# Shaping an antibody interface against a bacterial glyoxalase

The target was a bacterial glyoxalase. Its site spanned β-strands, neighbouring loops and part of a helix, offering aromatic side chains, charges and exposed backbone.

Target sequence: MKLNAGIITSKLDETKKFYRDVLGFGVRFESDWYILLHTPDGNDEIAFLQPEHPGQAPVFQPAFNGKGVFLTIEVEDVDAEYKRIKELKIPVVVELKNEDWGDRHFAVVDPNGIGIDFVKHTAPGS

Starting antibody Fv: VH: EVKLLESGGGLVQPGGSQKLSCAASGFTFSDYEMSWVRQAPGKGLEWIGEIRAVNGNANYTPSLKDKFIISRDNAKNTLYLQMSKVRSEDTALYYCARVKNSLMDYWGQGTTLTVSS VL: DIVMTQAAFSNPVTLGTSASISCRSSKSLLGFKGIIFLYWYLQKPGQSPQLLIYQGSKRASGVPDRFSSSGSGTDFTLRISRVEAEDVGVYYCAQGKEFPFTFGGGTKLEIK

All structures and binding effects were computed, not measured. Binder residues carry H: (heavy chain) or L: (light chain), and target residues have no prefix. Numbering runs sequentially along each chain.

At the start, CDR-H1 and CDR-H2 faced R20, G24 and the P40 loop, while CDR-H3 hydrogen-bonded to the backbone of R28 and E30. CDR-L1 covered F29, W33 and Y34, and CDR-L3 lay against H38.

## 1. H:R52L/H:N55H/H:N101Y

Per the model, H:R52L/H:N55H/H:N101Y probably impaired recognition severely relative to the start. In CDR-H2, H:R52 had hydrogen-bonded to the P40 backbone and H:N55 had rested on G24. In CDR-H3, H:N101 had contacted F29 and bonded to the E30 backbone. The variant could not be placed reliably, so the cause remained unclear. The starting design was retained.

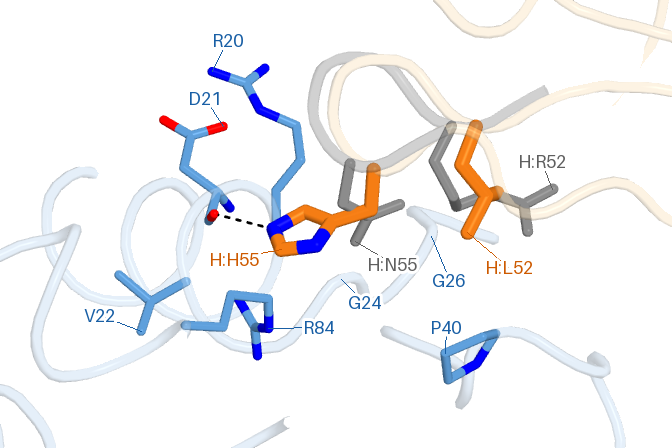
H:N55H and H:R52L near target D21, G24, G26 and P40, with old side chains gray, new ones orange and target residues blue. Each close-up shows one of several predicted models, with close polar atoms joined by dashes; the text counts only contacts that most of the models share.

## 2. H:N55S/L:K33F

Carrying H:N55S/L:K33F, the binder was predicted to be stronger than the start. In CDR-L1, L:K33 had touched W33 and hydrogen-bonded to Q56 and the G55 backbone. Phenylalanine exchanged those bonds for packing against W33, Y34, L49 and Q56, plausibly a better match for this largely hydrophobic patch.

Its neighbour L:F32 left W33 and Y34 and met N4, and L:E98 lost its salt bridge to K2. H:S55 only grazed R20, D21 and G24. Neither substitution was tested alone, and both were carried forward.

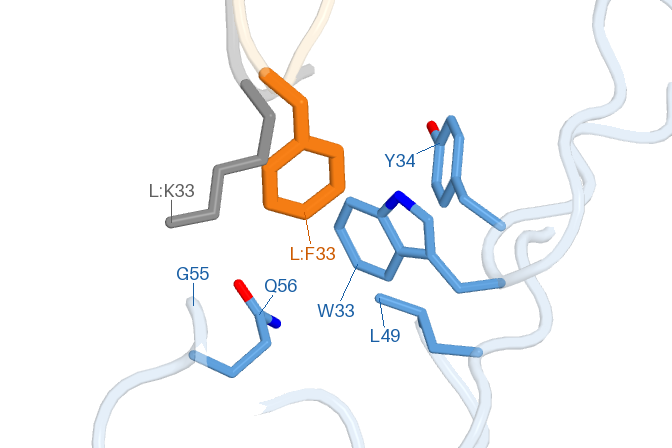
L:K33F beside target W33, Y34, L49 and Q56.

## 3. H:N101R/H:S102R

The computed outcome of H:N101R/H:S102R was a large loss of binding against the best design so far. These small CDR-H3 residues had hydrogen-bonded to a target strand, H:N101 at the E30 backbone and H:S102 at the R28 backbone. Two long, charged side chains may not have fitted so close to it, though no dependable structure confirmed this. Both were discarded.

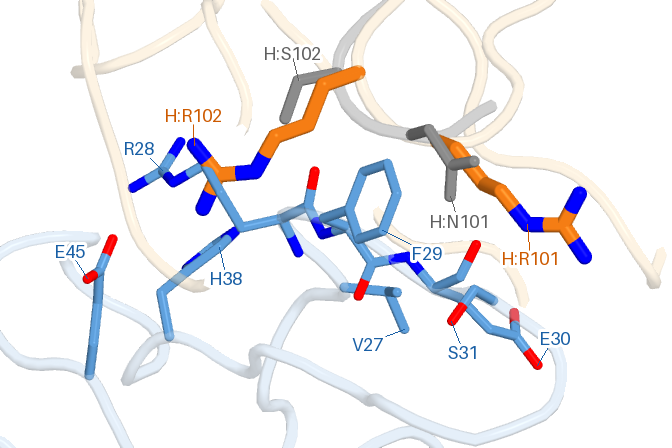
H:N101R/H:S102R laid onto the earlier design's pose, near target R28, F29 and E30.

## 4. L:K27N/L:I35R/L:E98Q

Against the best design so far, L:K27N/L:I35R/L:E98Q was modelled as weaker and was dropped. L:N27 removed a positive charge near K2 but made no lasting contact, and L:Q98 in CDR-L3 remained marginal. In CDR-L1, L:I35 had packed against F29 and Y34, whereas arginine kept only F29. Placing a charge beside these rings may have outweighed any relief of repulsion.

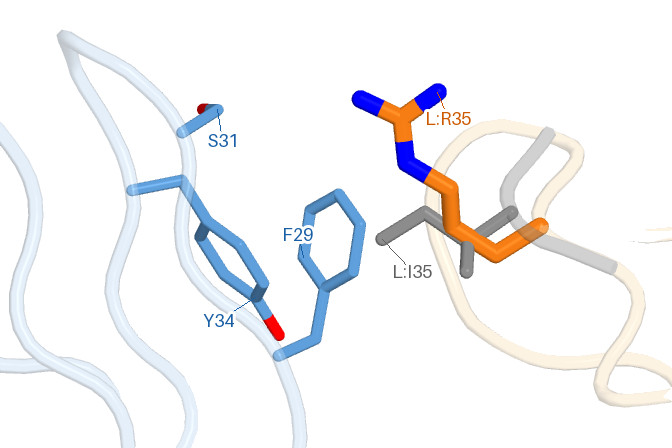
L:I35R beside target F29, S31 and Y34.

## 5. H:N57Y/L:F99Y

When H:N57Y/L:F99Y was applied, binding was expected to strengthen over the best design so far. In CDR-H2, H:N57 had only brushed G24 and P40, but tyrosine lay against P40 and D41. Aromatic rings often pack well on proline. In CDR-L3, L:Y99 preserved the packing on H38 and G42 and added a hydrogen bond to H38. Elsewhere, H:D31 regained a salt bridge to R20. Either tyrosine could have driven the gain, and both were kept.

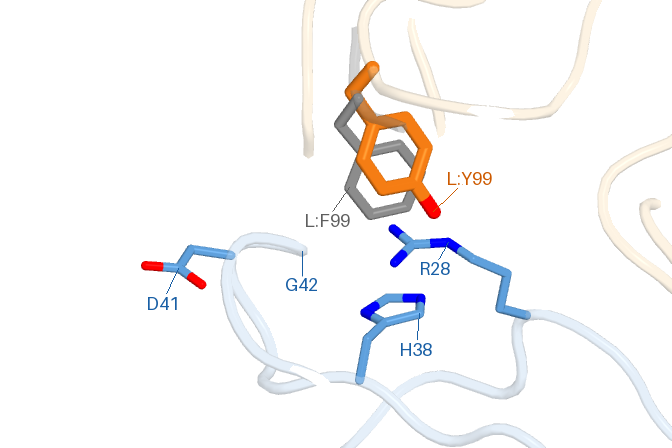
L:F99Y beside target H38, D41 and G42.

## 6. H:N59H/H:N101L

Variant H:N59H/H:N101L behaved in the model as a severely compromised binder beside the best design so far. H:N59 in CDR-H2 had bonded to the D41 backbone, and H:N101 to that of E30. A leucine side chain cannot hydrogen-bond, and histidine has a different reach. With no trustworthy pose, lost backbone bonds remained only a possible explanation. Neither substitution was kept.

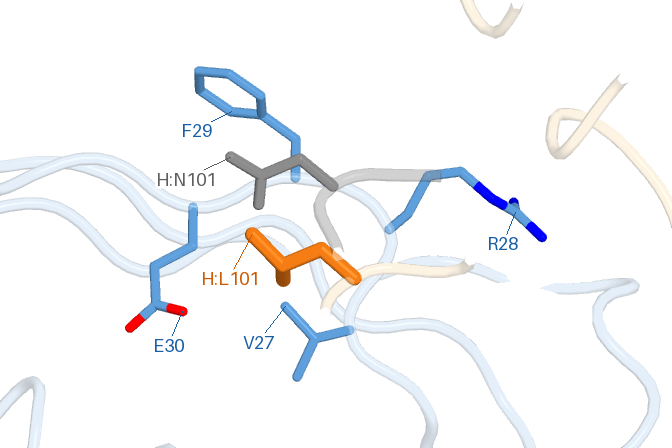
H:N101L near target R28, F29 and E30.

## 7. H:S55Y/L:I35F

Per the model, H:S55Y/L:I35F probably impaired recognition, so the best design so far stood. H:S55 had by then formed a hydrogen bond to the G24 backbone. Tyrosine gave this up while spreading over L23, G24, P40 and R84. L:F35 held F29 but lost Y34. The H:D31 salt bridge to R20 and a bond from H:E33 to the V27 backbone also disappeared, suggesting that the added bulk shifted the fit.

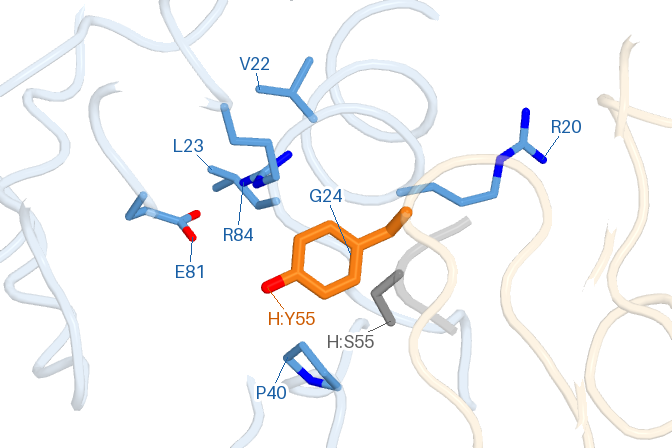
H:S55Y among target L23, G24, P40 and R84.

## 8. L:F32H/L:Q55Y

Carrying L:F32H/L:Q55Y, the binder was predicted to be far weaker than the best design so far, and was set aside. L:H32 traded contact with N4 for packing on L36 and a hydrogen bond to E45. In CDR-L2, L:Q55 had leaned on F29, but tyrosine found no stable partner, perhaps being too large there. The links from H:D31 to R20 and H:E33 to V27 again suffered, so the new hydrogen bond came with losses across the interface.

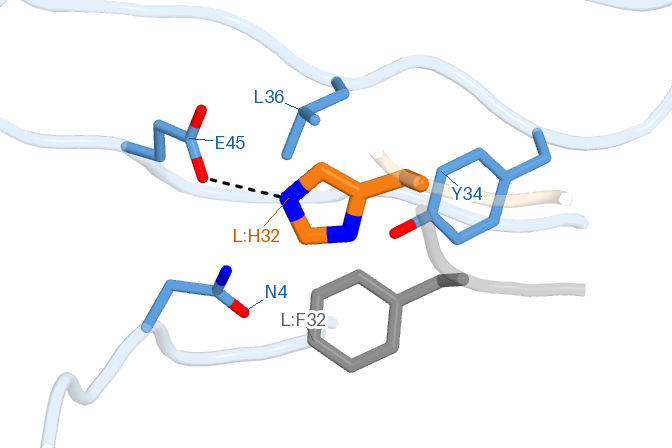
L:F32H near target N4, L36 and E45.

## 9. H:D31N/L:Q55A

The predicted outcome of H:D31N/L:Q55A was no real change in binding, and the best design so far stayed. In CDR-H1, H:N31 still packed against R20, with a hydrogen bond replacing the salt bridge. L:A55 still reached F29, although L:Y99 lost its packing on H38 and G42. Unless opposing effects cancelled, neither the aspartate's charge nor the glutamine's length was essential.

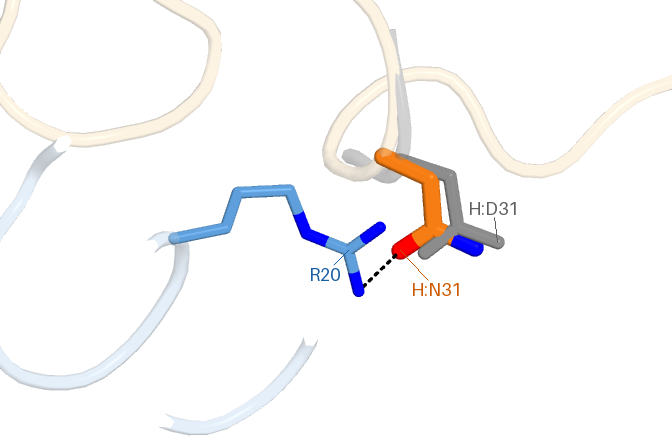
H:D31N beside target R20.

## 10. H:R52L/H:Y57K/L:F33K

Compared with the best design so far, H:R52L/H:Y57K/L:F33K was computed to be weaker and was not adopted. H:L52 lost the arginine's bond to the P40 backbone but packed against G26, H38 and P40. H:K57 kept P40 and lost D41. L:K33 hydrogen-bonded to Q56 and still touched W33 and Y34, but no longer L49. Flexible lysines probably covered these surfaces less well than the rings had.

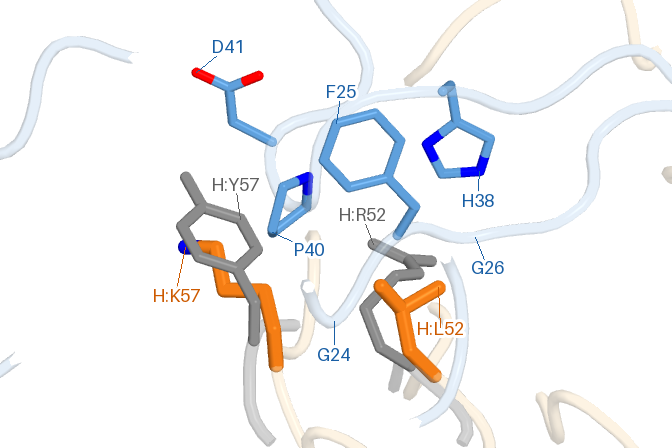
H:R52L and H:Y57K near target G26, H38, P40 and D41.

## 11. H:E33G/H:Y57F/H:S102N

When H:E33G/H:Y57F/H:S102N was applied to the best design so far, binding was expected to weaken sharply. H:E33 in CDR-H1 and H:S102 had bonded to the backbone of V27 and R28, respectively, while H:Y57 had covered P40 and D41. No reliable pose emerged. Since phenylalanine preserved the ring, disruption along the strand seemed the likelier cause. The design was rejected.

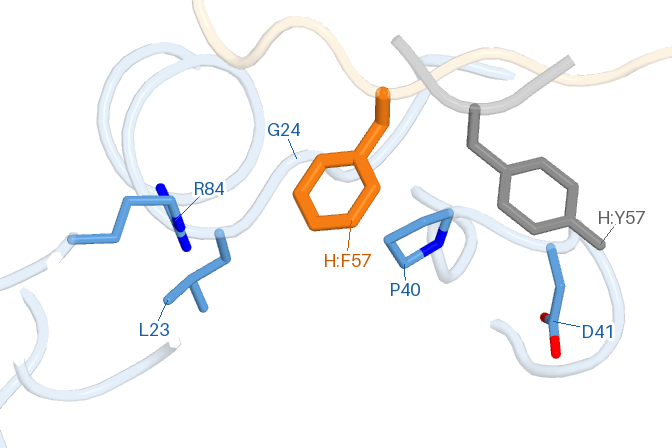
H:Y57F near target G24, P40 and D41.

## 12. H:E33L/H:S55N/H:N59Y

Variant H:E33L/H:S55N/H:N59Y was modelled as a much poorer binder than the best design so far, and was discarded. The replaced residues had all hydrogen-bonded to target backbone, at V27, G24 and D41 in turn. Such bonds demand precise geometry, which the replacements may have spoiled, but the complex was too uncertain to show new contacts.

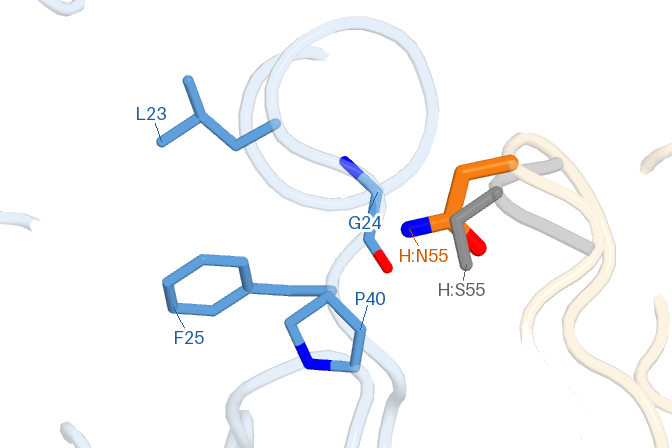
H:S55N laid onto the earlier design's pose, near target G24, F25 and P40.

## 13. H:R52L/L:F32G/L:L38F

Per the model, H:R52L/L:F32G/L:L38F probably enhanced recognition over the best design so far, and all three were carried forward. H:L52 settled against G26 and P40, giving up H38 and the bond to the P40 backbone. In CDR-L1, L:G32 lost N4, and neither L:L38 nor L:F38 made steady target contact.

Elsewhere, H:K100 gained a salt bridge to E30 and H:N59 bonded to the P40 backbone, while H:S55 lost its bond to G24. The benefit may therefore have come indirectly, through loop adjustment. H:R52L had also appeared in two designs predicted to be weaker, so it could not take the credit alone.

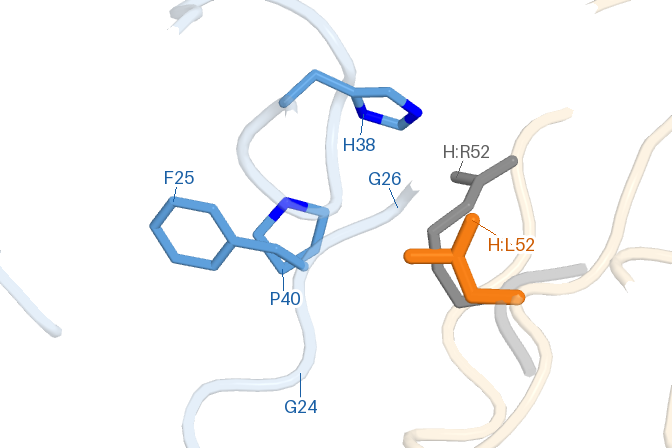
H:R52L beside target G26, H38 and P40.

## 14. L:Q55I/L:Y99H

Carrying L:Q55I/L:Y99H, the binder was predicted to be weaker than the best design so far. L:I55 maintained contact with F29. L:Y99 had covered H38, D41 and G42, but the smaller histidine merely skimmed D41. That lost packing, along with the loss of the H:K100 salt bridge to E30, plausibly outweighed hydrogen bonds regained at R20 and G24. Neither substitution was kept.

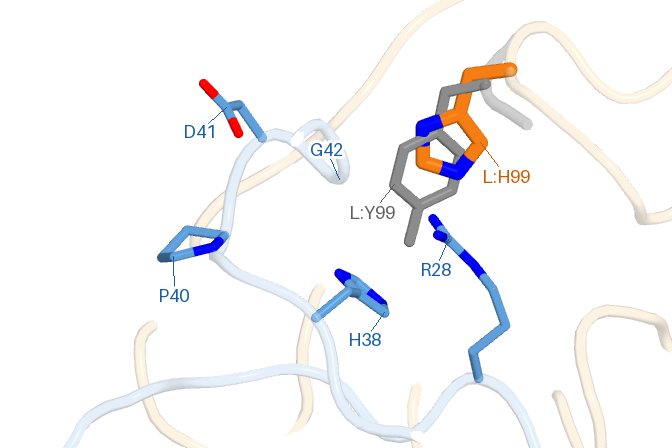
L:Y99H near target H38, D41 and G42.

## The resulting binder

Design 13 was the best overall, with predicted binding far better than at the start and a confidently modelled interface. It carried H:R52L/H:N55S/H:N57Y and L:F32G/L:K33F/L:L38F/L:F99Y.

Final sequence: VH: EVKLLESGGGLVQPGGSQKLSCAASGFTFSDYEMSWVRQAPGKGLEWIGEILAVSGYANYTPSLKDKFIISRDNAKNTLYLQMSKVRSEDTALYYCARVKNSLMDYWGQGTTLTVSS VL: DIVMTQAAFSNPVTLGTSASISCRSSKSLLGGFGIIFFYWYLQKPGQSPQLLIYQGSKRASGVPDRFSSSGSGTDFTLRISRVEAEDVGVYYCAQGKEYPFTFGGGTKLEIK

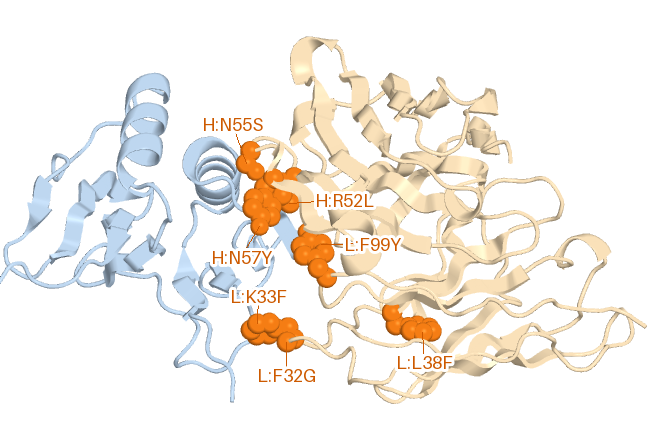
The final complex, with the target pale blue, the binder pale orange and side chains changed from the start as orange spheres.

## What this target wanted

The predictions favoured aromatic rings on three patches: L:F33 against W33, Y34 and L49, H:Y57 against P40 and D41, and L:Y99 against H38 and G42. Aliphatic residues completed the packing, with L:I35 on F29 and Y34, and H:L52, in the company of L:G32 and L:F38, on G26 and P40.

They also favoured keeping the polar residues that bonded to target backbone: H:E33, H:N59, H:N101 and H:S102. Every design altering one fared far worse, though none did so in isolation. Salt bridges joined H:K100 to E30 and H:D31 to R20, the latter apparently replaceable by a hydrogen bond.

The changes to avoid, all inferred from combined substitutions, were bulkier residues at H:N101 and H:S102, positive charges in place of L:F33, L:I35 or H:Y57, large rings at H:S55, L:I35 or L:Q55, and a smaller ring at L:Y99.